# Shaping a nanobody against a HicB-like antitoxin

The target is a protein from the bacterial candidate phyla that contains a HicB-like antitoxin domain. Its site combines a helical face, neighbouring strands and adjoining loops.

Target sequence, possibly a single domain of the protein: MKKTGTAHKIYNYIAIFDPAEEGGFNVSFPAFPGCVTFGKTFEEAKGKAREVLGLWLEELFARRERIPMRKSRPIIDEVEVTVRTR

Starting binder, a 123-residue nanobody (VHH): QVQLQESGGGLVQAGGSLRVSCAASGRTLDLYSTAWFRQAPGKEREFLAAMDPLGKTEYGDSVRGRFTISRDYAKNSVDLQLDGLRPEDTAVYYCAAGLGSSDVRSPESYAYWGQGTQVTVSS

Structure prediction before any mutation:
């Protein structure tokens, strides 16, 4: 009987890279409140984002907690309004 | 997958200062929220201070202005500077780490804990 190896599953979540005043990027994940990191450059921030998200998901699996799932992709857009400031 | 070890505890006279340190192995602490708690005999575990991965800090009310949390990235450690020590600060001091939470004051937010270091403040 042939053994199948452990399957790896790919997960995709939106990350927000917010430029920091001191330079670099603050990273957050809307699906996981509190899952944050920081990188001095965009490339560093992307690497840390992947790493921290992986750790977060591993912990949820270890605790047998529900993983947020989304039926469709969110739409991110700008909404322009004009308001009287005086 | 993170192992934490506290050090720096000991006996100090009231009004004195002490620095406790928490060294991590297995993974770097820069991805984790880290915190210090303490527990005196017969009392519940008390939140002292926390620092999240963005460097945001929070302090317990009883230690505000006296204790300072910091990180040493080169040593992969989180430290707590204890100033203005009083006999009621006598306790075992615990280091904790976890991946983010909305309640940094709750022990349940932290998956990894050290074994503790004793701080004793004499009058």
């Amino acid at each position: 009987m042939k053994k199948t190896g452990t399957a790896h599953k790919i997960y995709n979540y939106i990350a927000i890279f917010d430029p920091a005043e001191e330079g670099g990027f603050n990273v957050s994940f809307p699906a996981f409140p509190g899952c944050v990191t920081f990188g001095k450059t965009f490339e560093e921030a992307k690497g840390k984002a992947r790493e921290v998200l992986g750790l977060w998901l591993e912990e949820l699996f270890a605790r047998r907690e529900r993983i947020p799932m989304r039926k469709s992709r969110p739409i991110i857009d700008e909404v322009e309004v004009t308001v009287r400031t005086r | 997958q993170v192992q934490l070890q506290e050090s720096g505890g000991g006996l100090v006279q009231a009004g004195g200062s002490l620095r406790v340190s928490c060294a991590a192995s297995g993974r770097t602490l820069d991805l984790y929220s880290t915190a210090w708690f303490r527990q005196a005999p017969g009392k519940e575990r008390e939140f002292l201070a926390a620092m999240d991965p963005l460097g945001k800090t929070e302090y317990g009310d009883s230690v505000r202005g006296r204790f300072t949390i910091s990180r040493d990235y080169a040593k992969n450690s989180v430290d707590l500077q204890l100033d203005g020590l009083r006999p009621e600060d006598t306790a075992v001091y615990y280091c904790a780490a976890g991946l983010g939470s909305s309640d940094v004051r709750s022990p349940e937010s932290y998956a990894y804990w050290g074994q503790g270091t004793q701080v004793t403040v004499s009058s």

Numbering runs sequentially along each chain rather than following an antibody scheme. All three of the binder's recognition loops reach the site. In CDR1, R27 rests against target L55, D30 forms a salt bridge with target K48, and L31 meets target E51. In CDR2, P53 sits on target V36, while L54 covers target strand residues N26, V36 and T37. In CDR3, L99 lies against target helix residues L55, W56 and E59.

None of these binders has been made or tested, so every structure and outcome is computed rather than measured. Each trial changes the template, meaning the best binder so far, and is judged against it.

## Trial 1: L99M

What does L99M do to the binder's predicted affinity?

Prediction: Nothing meaningful; affinity holds steady. Methionine in CDR3 covers target L55, W56 and E59 as leucine does, suggesting that either flexible, nonpolar side chain suits this patch. A hydrogen bond appears from its backbone to target E59, and binder L54 reaches target F38, but these bring no clear gain. The template keeps L99.

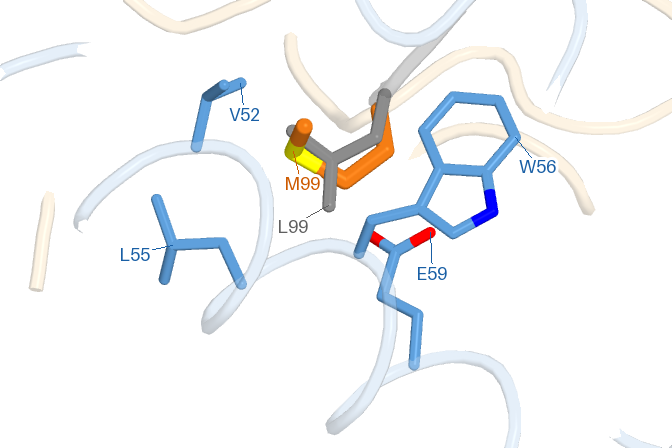
L99M beside target V52, L55, W56 and E59, with the old side chain gray, the new one orange and target residues blue. These views use one predicted model apiece and draw its polar contacts as dashes; the description keeps to bonds found in a majority of the models.

## Trial 2: R27T

Might R27T make this a weaker binder in the model?

Prediction: Not weaker; stronger, in fact. Arginine in CDR1 leans on target L55, whereas the shorter threonine makes no lasting contact. Elsewhere, binder Y32 now settles against target L55, and binder S101 forms a backbone-to-backbone hydrogen bond with target G34. Removing a long, charged side chain from beside a leucine may let the loops seat better. R27T joins the template.

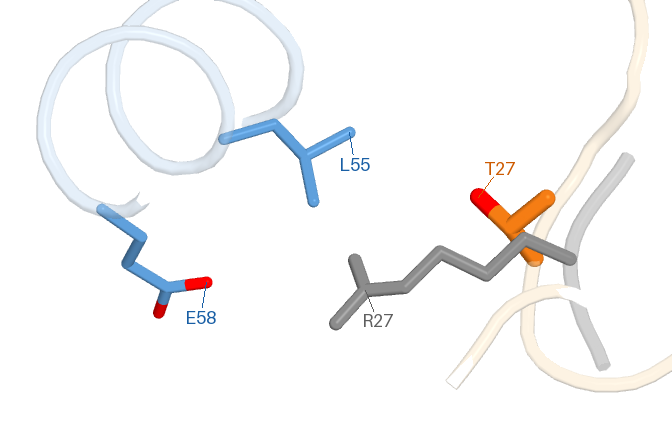
R27T with target L55 and E58.

## Trial 3: Y32H

Is Y32H expected to be harmful or helpful?

Prediction: Harmful, apparently. Tyrosine in CDR1 lies against target L55, but histidine only grazes it. The smaller, more polar ring probably covers this hydrophobic helix residue less well. Y32 stays.

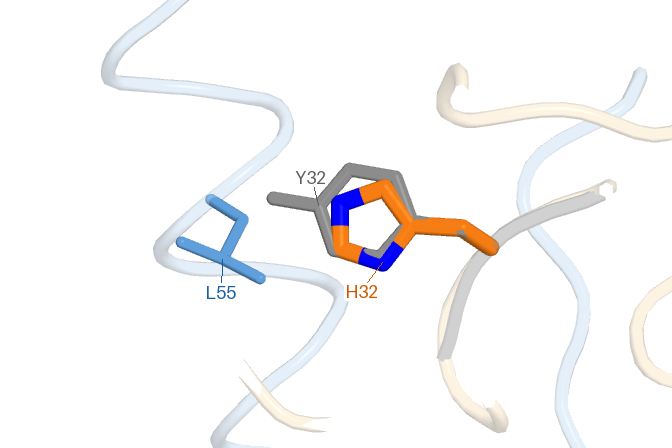
Y32H with target L55.

## Trial 4: G55R+G100D

Does G55R+G100D strengthen the binder's modelled hold on the target?

Prediction: Yes, it strengthens binding. In CDR3, G100 only brushes target G34 and W56, while aspartate supplies a side chain that rests on W56. Binder position 55, in CDR2, has no stable contact here as either glycine or arginine. The added packing is a plausible cause, and replacing glycines may also stiffen the loops, but neither change can be credited alone. Both enter the template.

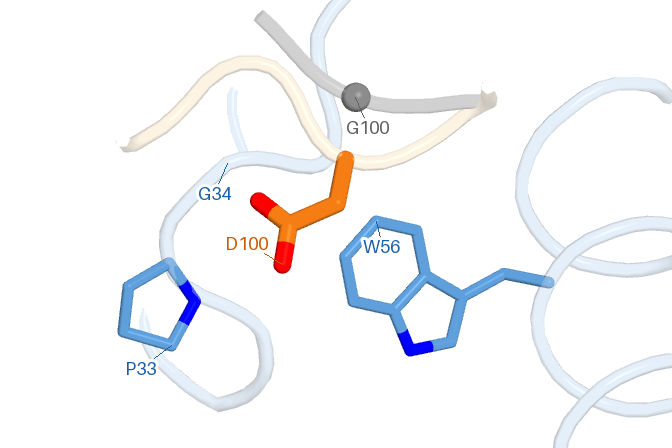
G100D with target P33, G34 and W56.

## Trial 5: P53Q+D100N

Is P53Q+D100N better, worse or the same as the template for predicted binding?

Prediction: The same. Glutamine takes over proline's contact with target V36, and asparagine takes over aspartate's with target W56. Binder S102 gains a hydrogen bond to the backbone of target G34, without evident benefit. The negative charge at binder position 100 seems dispensable, at least in this pairing. Neither change is kept.

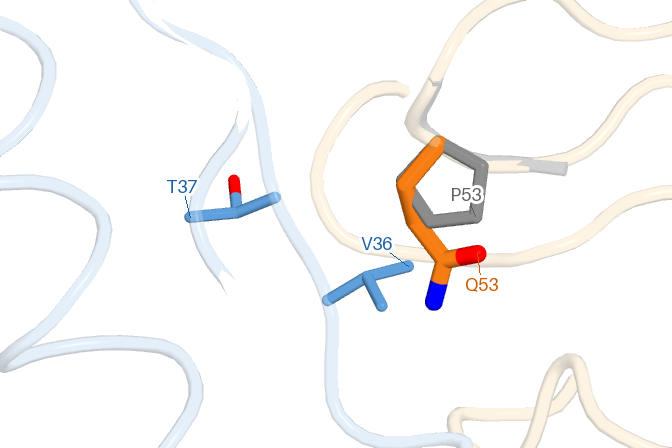
P53Q with target V36 and T37.

## Trial 6: P53F+D100V

Would P53F+D100V help or hurt the computed interaction?

Prediction: Hurt, and badly. In the template, P53 meets target V36 and D100 meets target W56, but the variant cannot be placed reliably, so its contacts are unknown. Phenylalanine may crowd the target strand, or the branched, nonpolar valine may disturb CDR3. The template is unchanged.

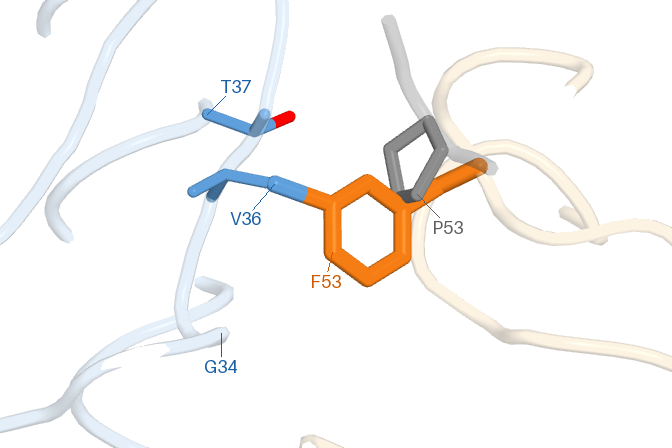
P53F with target G34, V36 and T37.

## Trial 7: P53Y

What does P53Y do to the expected affinity?

Prediction: Lowers it sharply. With tyrosine replacing the compact proline against target V36, no dependable binding arrangement emerges. Since flexible glutamine is tolerated in trial 5, a bulky, rigid ring looks a likelier problem than the loss of proline itself. That reading also fits the phenylalanine in trial 6. P53 stays.

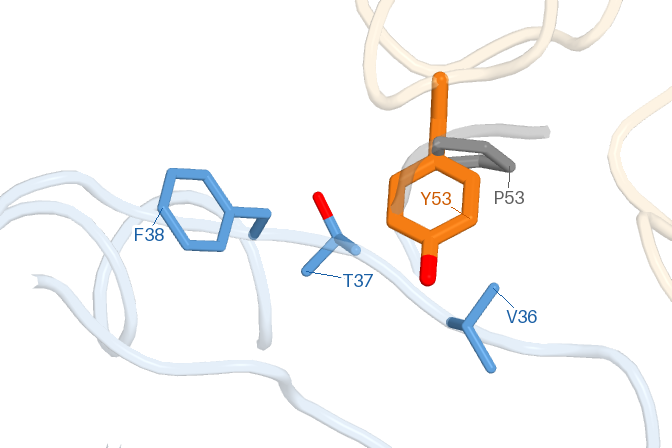
P53Y with target V36, T37 and F38.

## Trial 8: D30E

Might D30E weaken predicted binding?

Prediction: Not weaker, just equivalent. Glutamate preserves the CDR1 salt bridge to target K48 and adds packing against that lysine. Its longer side chain also brings negative charge close to target E44, so repulsion may cancel the gain. The template retains D30.

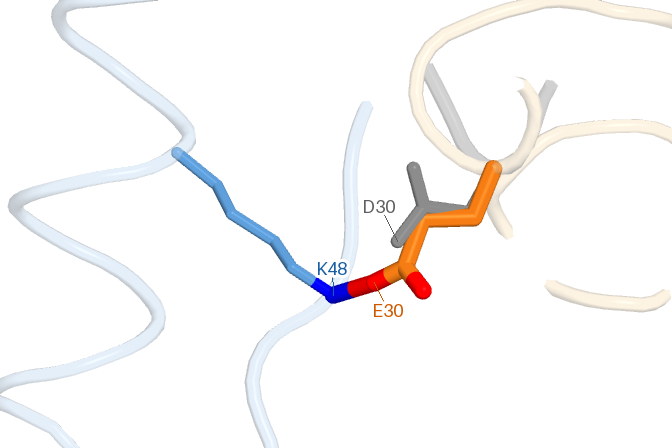
D30E with target K48.

## Trial 9: L99Y+D100L

Is L99Y+D100L harmful or helpful in the model?

Prediction: Very harmful, apparently. Binder L99 and D100 both contact target W56, with L99 also spanning target L55 and E59. The variant finds no convincing position on the target. Two larger neighbours may overfill the space beside the helix, though either change could be responsible. Both are dropped.

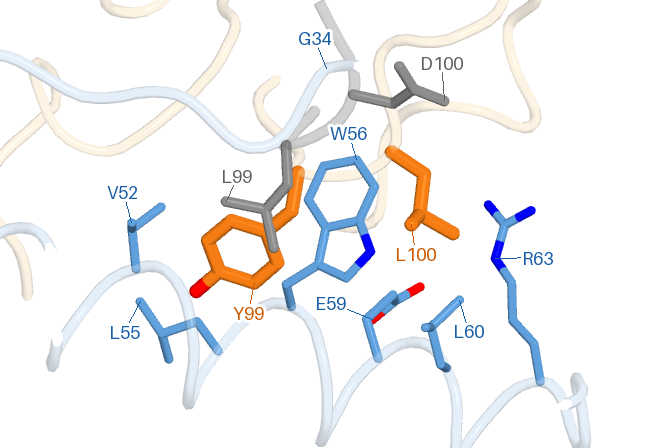
L99Y+D100L with target residues including G34, L55, W56 and E59.

## Trial 10: L54Y

Does L54Y strengthen the binder's predicted grip?

Prediction: No, binding stays roughly where it was. Tyrosine keeps leucine's contacts with target N26, V36 and T37, and adds both packing on target V27 and a hydrogen bond to its backbone. Binder P53 also reaches target T37. The strands appear to have room for a ring here, but the extra contacts yield no advantage. L54 stays.

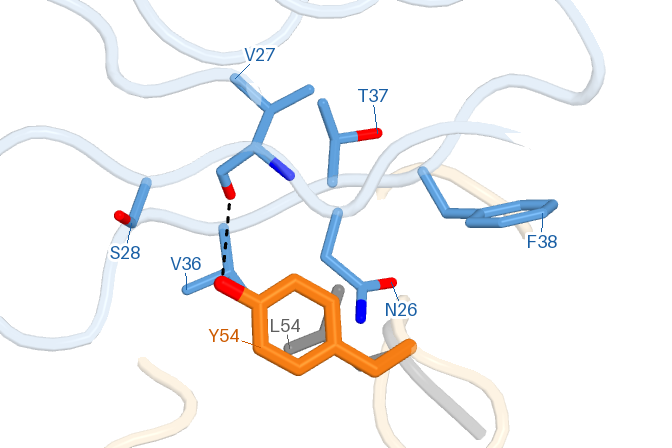
L54Y with target N26, V27, S28, V36, T37 and F38.

## Trial 11: L54Y+S101L

Is L54Y+S101L expected to bind better than, worse than or the same as the template?

Prediction: Far worse. The template has L54 on the target strands and S101 against target G34, bonded backbone to backbone, whereas the variant's placement is uncertain. Because L54Y alone is neutral, the result points to S101L, by itself or in combination with the tyrosine. A large nonpolar side chain may hinder the close approach of the two backbones. Neither change is carried forward.

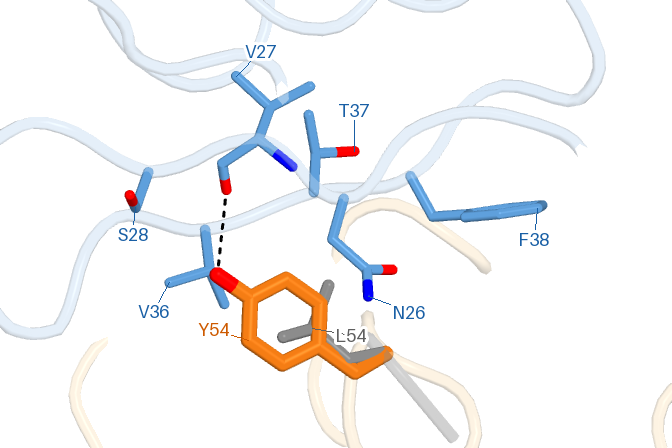
The L54Y half of the pair, with target residues including N26, V36 and T37.

## Trial 12: D30R+D100G

Would D30R+D100G help or hurt the modelled interaction?

Prediction: Hurt, severely. Binder D30 pairs with target K48 and D100 rests on target W56, but the variant gives no trustworthy complex to compare. Arginine would put a positive charge near the positive lysine, and glycine would remove the side chain that meets the tryptophan. Both could contribute, and the template keeps its aspartates.

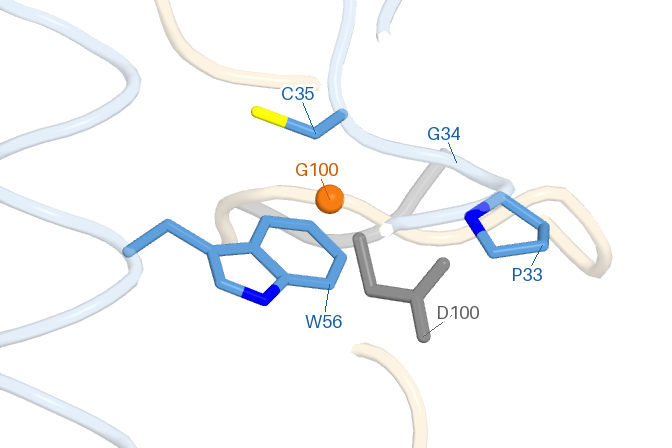
D100G, with the variant laid onto the template's pose, beside target P33, G34, C35 and W56.

## Trial 13: Y32I+Y112F

What does Y32I+Y112F do to the computed affinity?

Prediction: Lowers it greatly. In this template, Y32 in CDR1 only skims target L55, and Y112 in CDR3 hardly reaches target E59, yet the variant has no well-defined fit. Such light contacts do not explain so large a loss. One or both tyrosines may help shape the loops, and both remain.

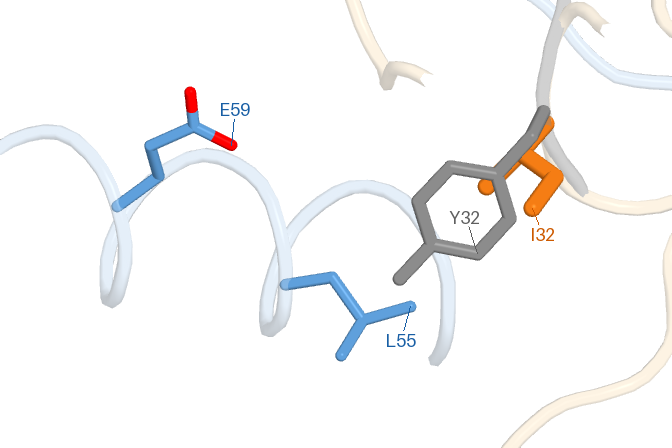
Y32I with target L55 and E59.

## Trial 14: S101N+S102R

Might S101N+S102R make for weaker predicted binding?

Prediction: Not weaker; stronger, in fact. Asparagine retains serine's packing and backbone hydrogen bond with target G34 and extends to target V36. Where S102 only brushes target P33 and G34, arginine lies against both and hydrogen-bonds to the backbone of P33. Longer polar side chains seem to suit this loop's accessible backbone, although their separate contributions are unknown. Both join the template.

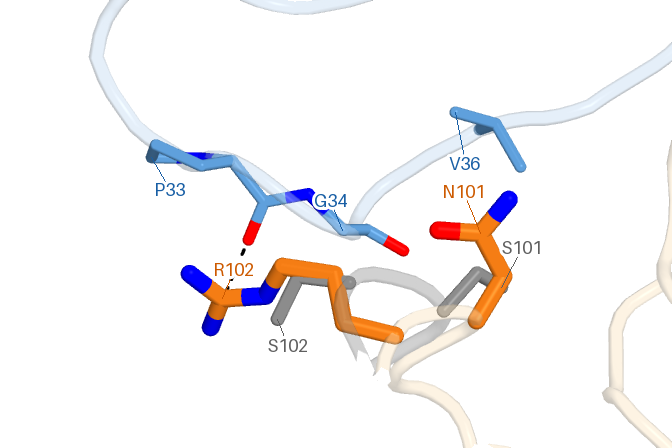
S101N+S102R with target P33, G34 and V36.

## Trial 15: A111S

Is A111S predicted to be harmful or helpful?

Prediction: Harmful, apparently. Alanine in CDR3 has no persistent contact with the target, and serine makes only a glancing one with target E59. The contacts leave the loss unexplained. A111 stays.

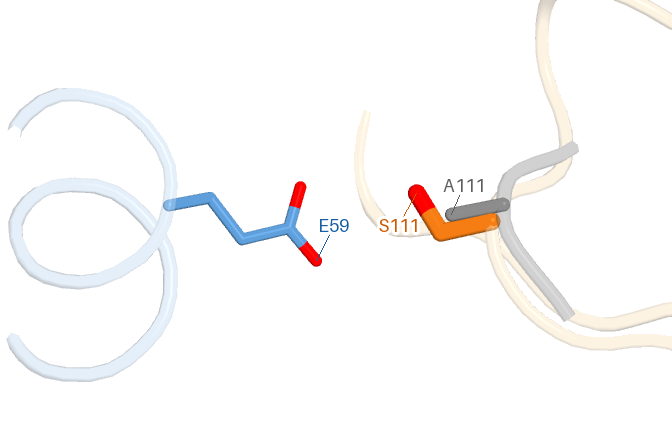
A111S with target E59.

## Trial 16: L54F+R102G

Does L54F+R102G strengthen the binder's computed hold?

Prediction: No, binding gets much weaker. Binder L54 covers target N26, V36 and T37, and R102 engages target P33 and G34, while the variant cannot be positioned with confidence. Glycine would remove the arginine side chain and loosen CDR3. It is the likelier cause, given the ring tolerated at position 54 in trial 10, but neither change is tried alone. The template is unchanged.

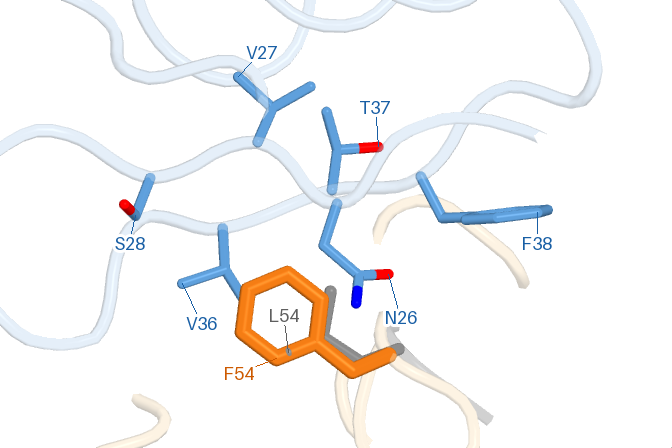
L54F with target N26, V27, S28, V36, T37 and F38.

## Trial 17: L99R+N101W

For modelled binding, is L99R+N101W better, worse or the same as the template?

Prediction: Far worse. The template sets L99 against target L55, W56 and E59, and N101 against target G34 and V36. The variant has no reliable bound arrangement. Arginine may suit the largely hydrophobic helix patch poorly despite the nearby glutamate, and tryptophan may be too bulky where the backbones meet. Neither change is kept.

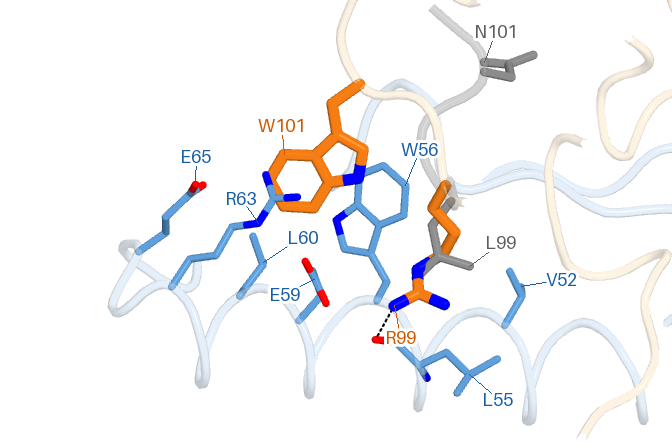
L99R+N101W with target residues including V52, L55, W56 and E59.

## The resulting design

The best design is the template from trial 14, carrying R27T+G55R+G100D+S101N+S102R. It is predicted to bind far better than the starting nanobody, with moderate confidence in the modelled interface. In this complex, binder R55 rests against target E22 and F38 and forms a salt bridge with E22, contacts not seen when it is first introduced.

Final sequence: QVQLQESGGGLVQAGGSLRVSCAASGTTLDLYSTAWFRQAPGKEREFLAAMDPLRKTEYGDSVRGRFTISRDYAKNSVDLQLDGLRPEDTAVYYCAAGLDNRDVRSPESYAYWGQGTQVTVSS

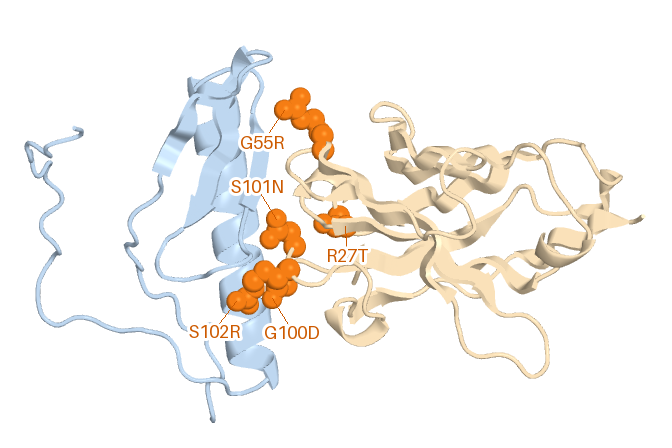
The whole final complex, with the target pale blue, the binder pale orange and side chains that differ from the start as orange spheres.

## What this target wants from a binder

Along the target's helical face, the predictions favor an acidic residue at binder position 30 opposite target K48, with aspartate and glutamate about equal. They also favor tyrosine at 32 beside target L55, and leucine or methionine at 99 across target L55, W56 and E59. Binder L31 contacts target K48 and E51 but is never varied. At binder position 27, threonine is preferred to arginine despite making no lasting contact.

On the strands, they favor proline at binder position 53 against target V36, with glutamine apparently tolerated, and leucine or tyrosine at 54. Arginine at binder position 55, facing target E22, is favored as a pair with aspartate at 100, a small polar side chain on target W56. At the target's P33 and G34 loop, the preferred binder pair is N101 and R102, which combine packing with hydrogen bonds to the target backbone.

The predictions argue against an aromatic ring at binder position 53, histidine at 32 and serine at 111. With less certainty, because the changes come in pairs, they also discourage a positive charge at 30, tyrosine or arginine at 99, hydrophobic replacements at 100 or 101, glycine at 100 or 102, and replacing the tyrosines at 32 and 112 together.